Student: A lone tryptophan stands out among the aromatic rings on the strands of major cold shock protein. How does a nanobody fit against that surface?

The target: MAQGTVKWFNAEKGYGFISSETGVDVFAHFSNIQSDGFKTLEDGQKVTFDIEDGQRGPQATNISVVK

The starting nanobody: QVQLQESGGGLVQAGGSLRLSCAASGSSIERYAVGWYRQAPGKEREFVAGIITSSFTDYADSVKGRFTISRDNAKNTVYLQMNSLKPEDTAVYYCAVGDVLKIIEGGYKEENFDYWGQGTQVTVSS

Computed backbone of the complex, before any changes:
């Protein structure tokens, strides 16, 4: 489990990037956001997530917003 | 609407370096994927390097270790640092801008880029 900050997220298109604490940017798709409501993120939100190696770069899974 | 202008090309001896710039106007390219392509005379245009974020990049095998792609969002500009240049690197270099999700899902294919620059000539003499 990693921590990071939402670098940017396009709510209309459902994707963006998280800047991890190690400095690696990780792709975030809305389908990996853990939420009972609308699956979105806002720029600057603190999040926890897992990192998986995708064919085209690291991707975030199990994304949760830190309250 | 995005307009792209490449610069920094020229004539250089083998082993030399050049830095290409791709300046964007009309809209910010911060949240877009940017690619560099090149086309030598009589050949098809080929992928050189691509960038989505400063830590989310890709390179053609023929340029890995010699070329570095980077971006400066404050200047709305993407750079291609070309080191250890070879005569085989001689081509017109184009930058292109496209949707991030298209690139994540489909890769750095020409069809996934919506806006293209006019190109800048790089000539590497032996």
């Amino acid at each position: 489990m990693a921590q990071g900050t939402v670098k940017w997220f396009n709510a209309e298109k459902g994707y963006g990037f998280i800047s991890s604490e190690t400095g690696v940017d990780v792709f975030a798709h809305f389908s990996n956001i853990q939420s009972d409501g609308f699956k979105t993120l806002e720029d600057g939100q603190k999040v926890t997530f897992d990192i998986e190696d995708g064919q085209r770069g690291p991707q975030a899974t199990n994304i949760s917003v830190v309250k | 609407q995005v307009q792209l202008q490449e610069s920094g090309g020229g004539l250089v001896q083998a082993g030399g370096s050049l830095r290409l710039s791709c300046a964007a106007s009309g809209s910010s390219i911060e949240r877009y994927a940017v690619g560099w392509y090149r086309q030598a005379p009589g050949k098809e245009r080929e992928f050189v390097a691509g960038i989505i974020t400063s830590s989310f990049t890709d390179y053609a095998d023929s340029v890995k270790g010699r070329f570095t792609i980077s971006r400066d969002n404050a200047k709305n500009t993407v750079y291609l640092q070309m080191n250890s240049l070879k005569p085989e690197d001689t081509a017109v270099y184009y930058c292109a801008v496209g949707d991030v999700l298209k690139i994540i899902e489909g890769g750095y294919k020409e069809e996934n880029f919506d806006y293209w620059g006019q190109g800048t000539q790089v000539t590497v003499s032996s």

Tutor: Every structure and effect on binding here is computed, not measured. Numbering runs sequentially along each chain, not by an antibody scheme. The target offers aromatic Trp8, Tyr15, Phe17 and Phe27, acidic Asp25, and basic Lys13 and Arg56 in loops. All swaps are in the nanobody.

Student: What does Arg31→His + Ile104→Leu do?

Tutor: Computed binding goes up, making this the working design. In CDR1, His31 still rests on target Trp8, trading a salt bridge to Asp43 for packing and a hydrogen bond with Asn10. In CDR3, Leu104 keeps target Phe27 and adds packing on Arg56. Either swap could be responsible.

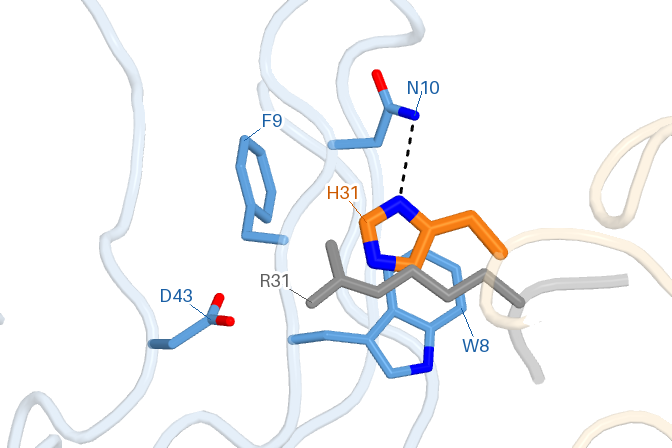
Arg31→His near target Trp8, Asn10 and Asp43, with the old side chain gray, the new orange and target residues blue. Only one of the repeated predictions is pictured each time, with dashes for its possible hydrogen bonds; a bond that most other predictions lack is treated as absent in the text.

Student: And Ser55→Arg in CDR2?

Tutor: It ranks about level and is not kept. Serine only grazes target Gly23 and Asp25; arginine packs on both and hydrogen-bonds to Ser19 and the Gly23 backbone. Extra contacts need not bring a predicted gain.

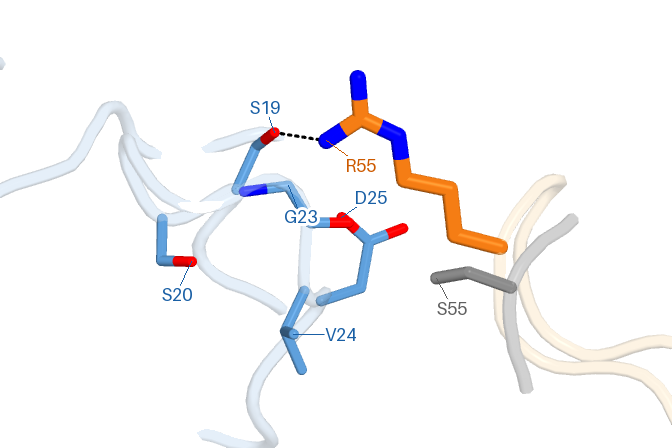
Ser55→Arg near target Ser19, Gly23 and Asp25.

Student: What about Ser54→Thr + Leu104→Gly?

Tutor: That is a predicted loss. Position 54 in CDR2 skims target Lys7 and Asp25 either way. Glycine gives up leucine's packing on target Phe27 and Arg56 and its backbone hydrogen bond, the likelier cause.

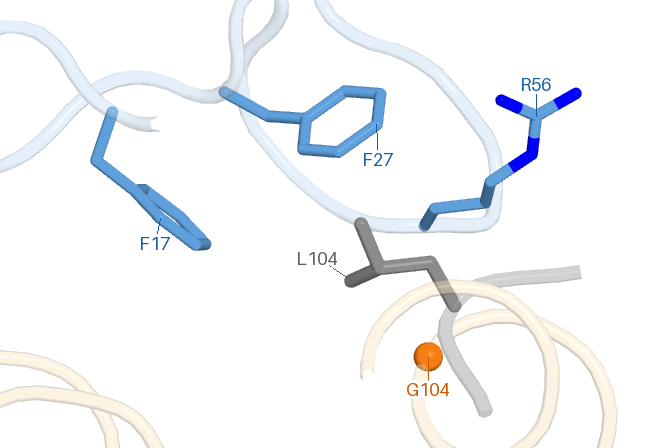
Leu104→Gly near target Phe27 and Arg56.

Student: How does Glu30→Gln + Leu104→Asp fare?

Tutor: Computed binding goes down sharply. Gln30 in CDR1 settles against target Trp8, and Asp104 forms a salt bridge with Arg56 but leaves Phe27. A charge pair may be poor compensation for uncovering that ring.

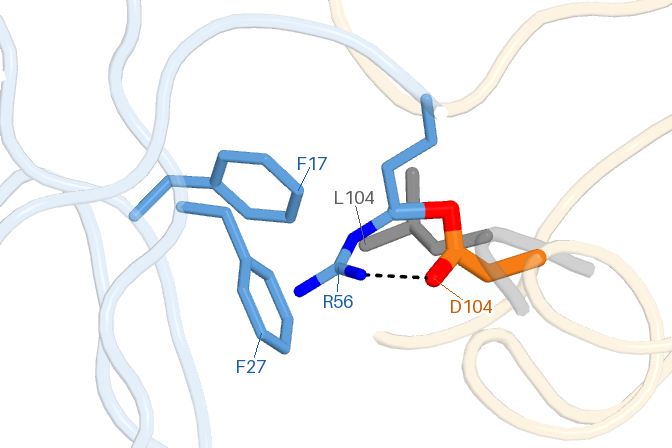
Leu104→Asp near target Phe27 and Arg56.

Student: And Leu104→Gln alone?

Tutor: It ranks lower. Glutamine keeps target Phe27 and the backbone hydrogen bond to Arg56, but no longer packs on that arginine. A hydrocarbon side chain seems to suit the ring and the arginine's long stem better than an amide.

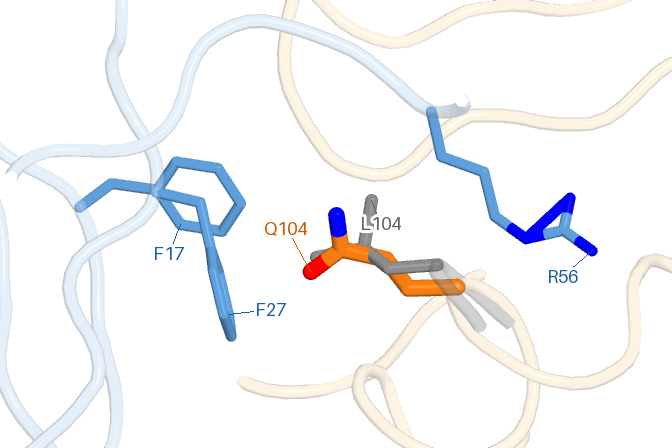
Leu104→Gln near target Phe27 and Arg56.

Student: What of Leu104→Thr + Gly107→Leu, both in CDR3?

Tutor: The predicted effect is strongly negative. Short Thr104 retains only the backbone hydrogen bond to target Arg56. Leu107 leans on that arginine but does not cover Phe27, and replacing glycine may also strain the loop.

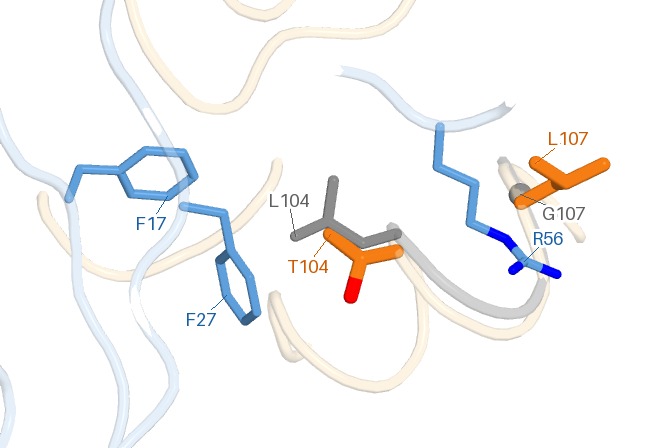
Leu104→Thr + Gly107→Leu near target Phe27 and Arg56.

Student: What happens with Thr53→Arg in CDR2?

Tutor: It ranks far lower. Threonine packs on target Phe17 and Asp25 and hydrogen-bonds to the latter. With arginine, the placement is too uncertain to read contacts from; perhaps it is too long for this spot.

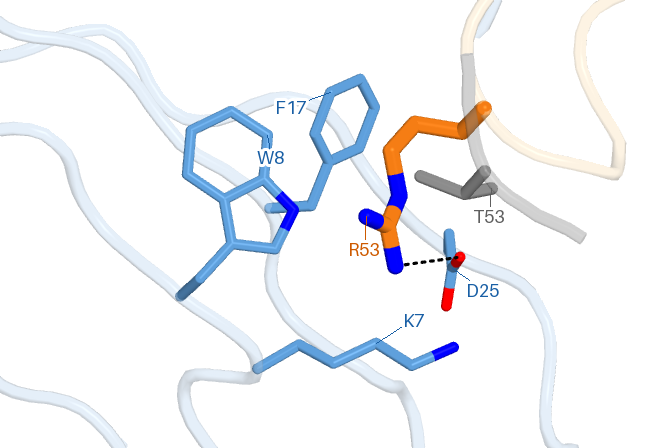
Thr53→Arg near target Phe17 and Asp25.

Student: And Glu110→Asp in CDR3?

Tutor: Computed binding hardly moves, so the working design stays. Neither acid touches the target consistently, and the charge is preserved.

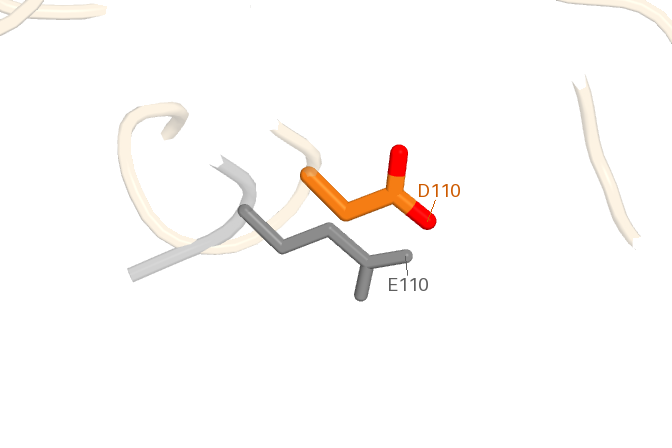
Glu110→Asp, with no target residue close enough to draw.

Student: What does Phe56→Tyr do in CDR2?

Tutor: It brings a predicted gain and becomes the working design. The ring stays on target Phe17, trades packing on Gly57 and Pro58 for Asp25, and hydrogen-bonds to the Pro58 backbone. The added hydroxyl plausibly supplies a polar anchor while preserving aromatic contact. Nanobody Val100 also gains packing on target Trp8.

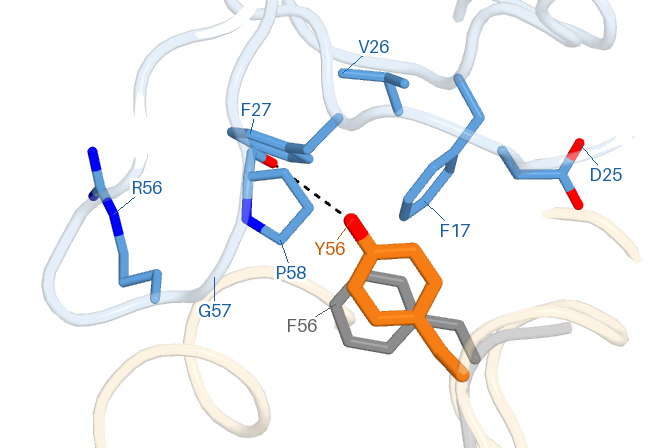
Phe56→Tyr near target Phe17, Asp25 and Pro58.

Student: How about Tyr32→Arg + Leu101→Ile?

Tutor: The design ranks lower. Position 32 in CDR1 has no stable contact either way, and Ile101 in CDR3 meets target Tyr15, Phe27 and Arg56 as leucine does. Nanobody Glu30, Thr53 and Ser55 each lose a contact, so the effect may be indirect.

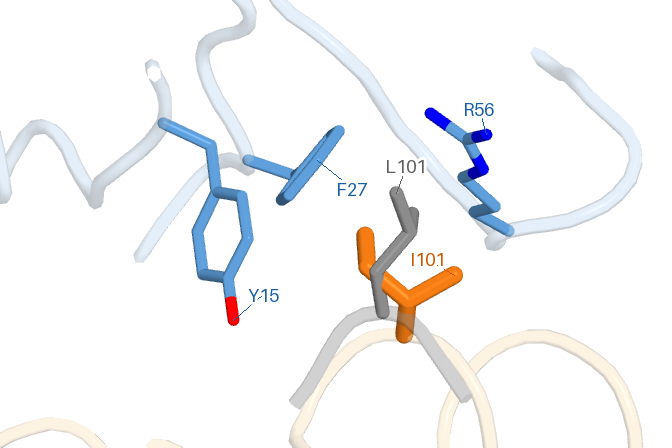
Leu101→Ile near target Tyr15, Phe27 and Arg56.

Student: And Val100→Ile + Ile103→Phe in CDR3?

Tutor: A large predicted loss follows. Ile100 retains valine's packing on target Trp8, Tyr15 and Phe17 and its backbone hydrogen bond to Tyr15. Phe103 merely brushes target Arg56, where isoleucine has no lasting contact. These contacts leave the loss unexplained.

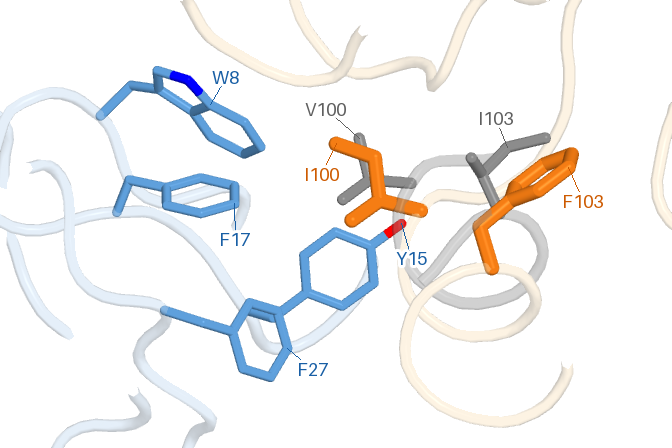
Val100→Ile + Ile103→Phe near target Trp8, Tyr15, Phe17 and Phe27.

Student: What about Glu30→Ser + Ile103→Phe?

Tutor: Computed binding goes down steeply. Short serine loses most of glutamate's contact with target Trp8, while Phe103 again just brushes Arg56. Suspicion falls on the shared phenylalanine, though neither pair isolates it.

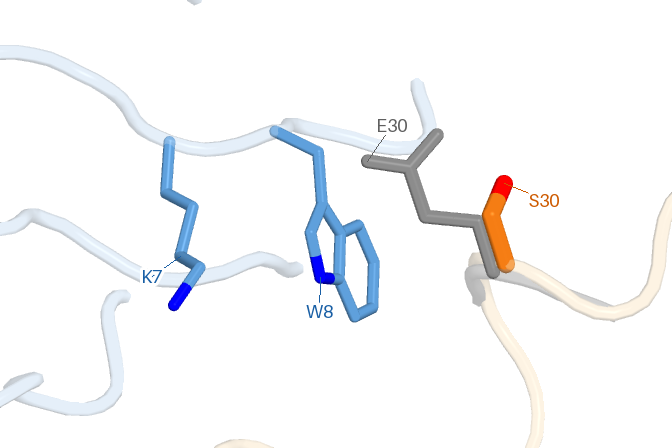
Glu30→Ser near target Lys7 and Trp8.

Student: What comes of Ser55→Tyr + Tyr56→Arg?

Tutor: It ranks much lower. Tyr55 spreads over target Phe17, Asp25, Phe27 and Pro58, with hydrogen bonds to the Arg56 and Pro58 backbone, but serine's bonds to Asp25 in this working design vanish. The nanobody's new arginine hardly reaches the target, and its His31 loses target Asn10. Moving the ring along CDR2 apparently cannot replace the earlier arrangement.

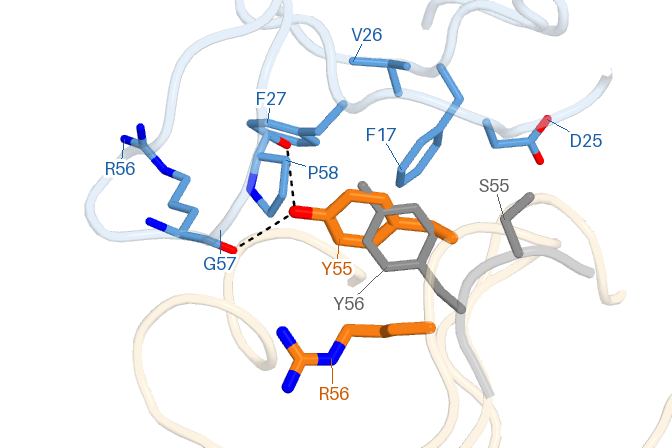
Ser55→Tyr + Tyr56→Arg near target Phe17, Asp25, Phe27 and Pro58.

Student: And Tyr56→Phe + Glu105→Gly?

Tutor: The predicted effect is negative. Phe56 stays on target Phe17 but loses the hydrogen bond to Pro58. In CDR3, glycine removes Glu105's packing and salt bridge with target Arg56. Both changes may contribute.

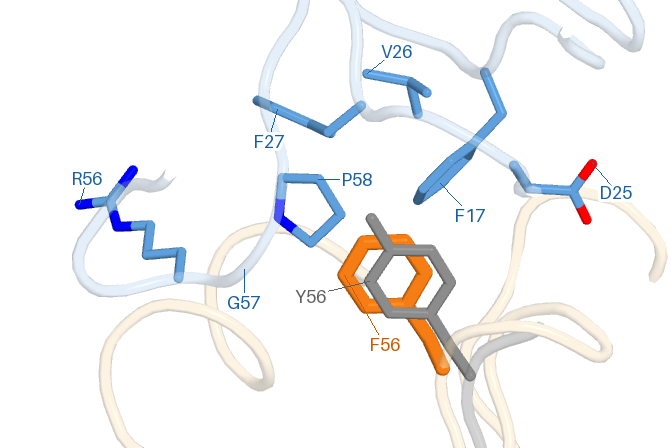
Tyr56→Phe near target Phe17, Asp25 and Pro58.

Student: What does Ile103→Phe do by itself?

Tutor: Computed binding goes down heavily, so this swap could account for both earlier losses that include it. Its faint touch on target Arg56 explains little; the ring might disturb the shape of CDR3.

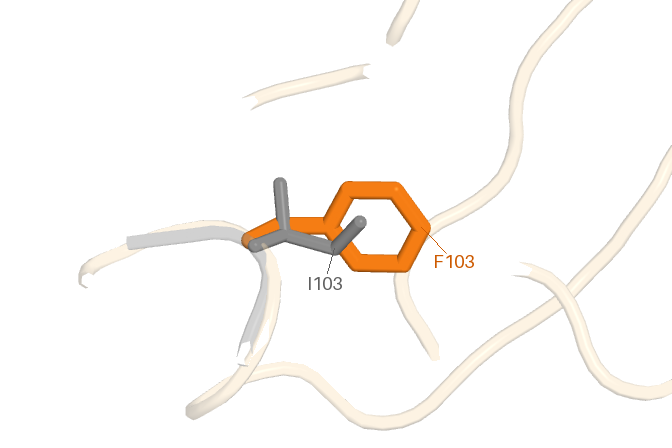
Ile103→Phe, with no target residue close enough to draw.

Student: How does Ala33→Glu in CDR1 fare?

Tutor: The ranking is essentially unchanged, and the swap is left behind. Alanine makes no regular contact, whereas glutamate forms a salt bridge with target Arg56. Nanobody Glu30 and Val100 lose their packing on target Trp8, possibly cancelling any benefit.

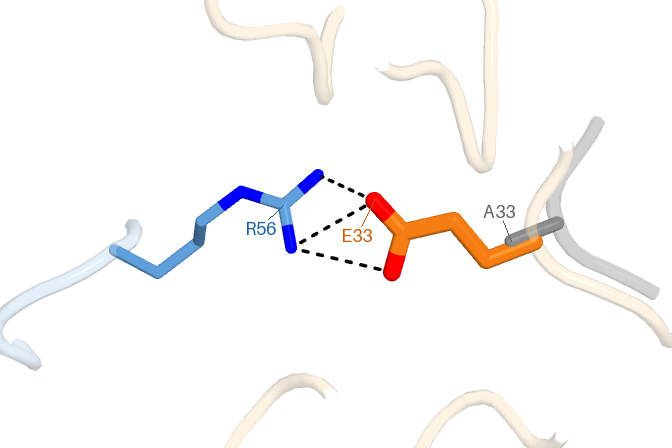
Ala33→Glu near target Arg56.

Student: And His31→Met + Val100→Leu?

Tutor: That gives a severe predicted loss, with no dependable placement to inspect. Both original residues touch target Trp8. Methionine lacks histidine's hydrogen-bonding ring for Asn10, and leucine may crowd valine's aromatic seat, but the causes cannot be separated.

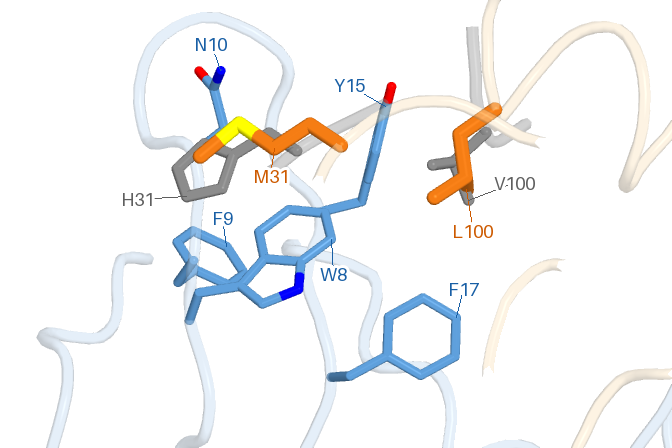
His31→Met + Val100→Leu near target Trp8, Asn10, Tyr15 and Phe17.

Student: What about Asp99→Ile in CDR3?

Tutor: The design ranks far lower. Aspartate forms a salt bridge with target Lys13 and a hydrogen bond with Tyr15. Isoleucine can make neither and scarcely meets Tyr15, suggesting that this edge of the aromatic patch needs a polar partner.

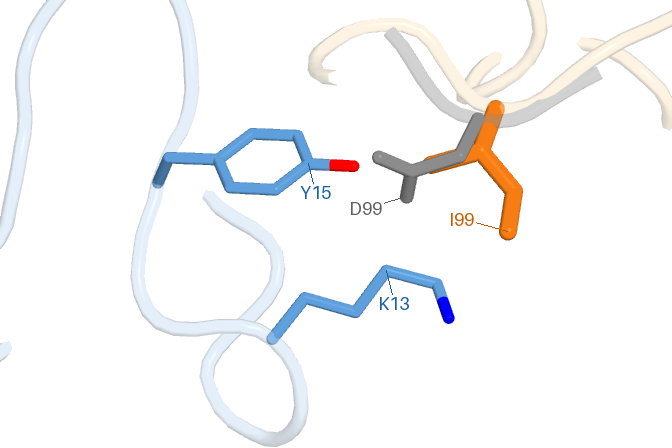
Asp99→Ile near target Lys13 and Tyr15.

Student: And His31→Phe + Leu101→Lys?

Tutor: Computed binding goes down. Phe31 keeps target Trp8 but loses Asn10. Lys101 keeps target Tyr15 and reaches His29, yet leaves Phe27 and Arg56, whose positive charge may repel it. Either change could matter.

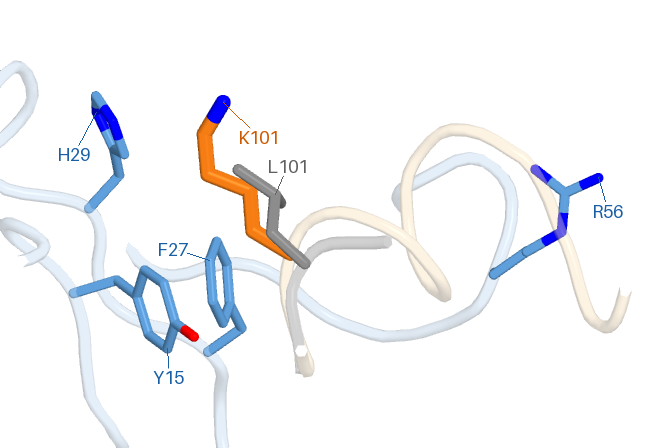
Leu101→Lys near target Tyr15, Phe27, His29 and Arg56.

Student: Which design comes out best overall?

Tutor: The one carrying Arg31→His + Phe56→Tyr + Ile104→Leu. It ranks far above the start in predicted binding, with moderate confidence in its interface.

Its sequence: QVQLQESGGGLVQAGGSLRLSCAASGSSIEHYAVGWYRQAPGKEREFVAGIITSSYTDYADSVKGRFTISRDNAKNTVYLQMNSLKPEDTAVYYCAVGDVLKILEGGYKEENFDYWGQGTQVTVSS

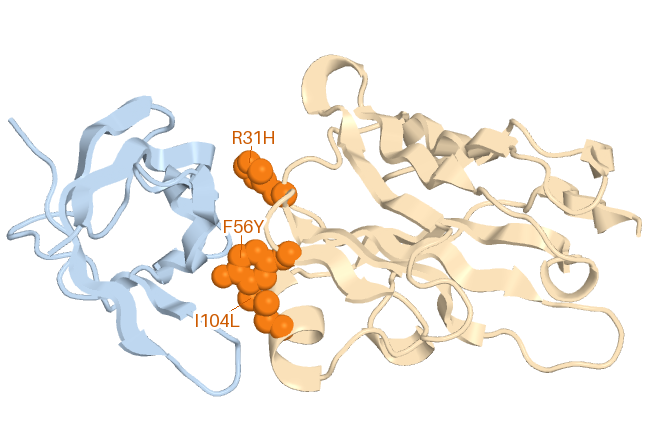
The whole final complex, target pale blue and nanobody pale orange, with side chains that differ from the start as orange spheres.

Student: So what does this target want from a binder?

Tutor: The predictions favor covering its aromatic rings and pairing the polar groups around them. Nanobody Val100, Leu101 and Leu104 provide hydrocarbon cover across target Trp8, Tyr15, Phe17 and Phe27. Nanobody Tyr56 adds a ring on target Phe17 and a hydrogen bond to Pro58, while His31 spans target Trp8 and Asn10. Small hydroxyl-bearing Thr53 and Ser55 suit target Asp25, and acidic Asp99 and Glu105 meet target Lys13 and Arg56.

In the nanobody, the predictions argue against shrinking Leu104 or making it polar, replacing Asp99 with a hydrophobic residue, and putting arginine at 53 or phenylalanine at 103. They favor preserving the aromatic packing over trading it for another salt bridge.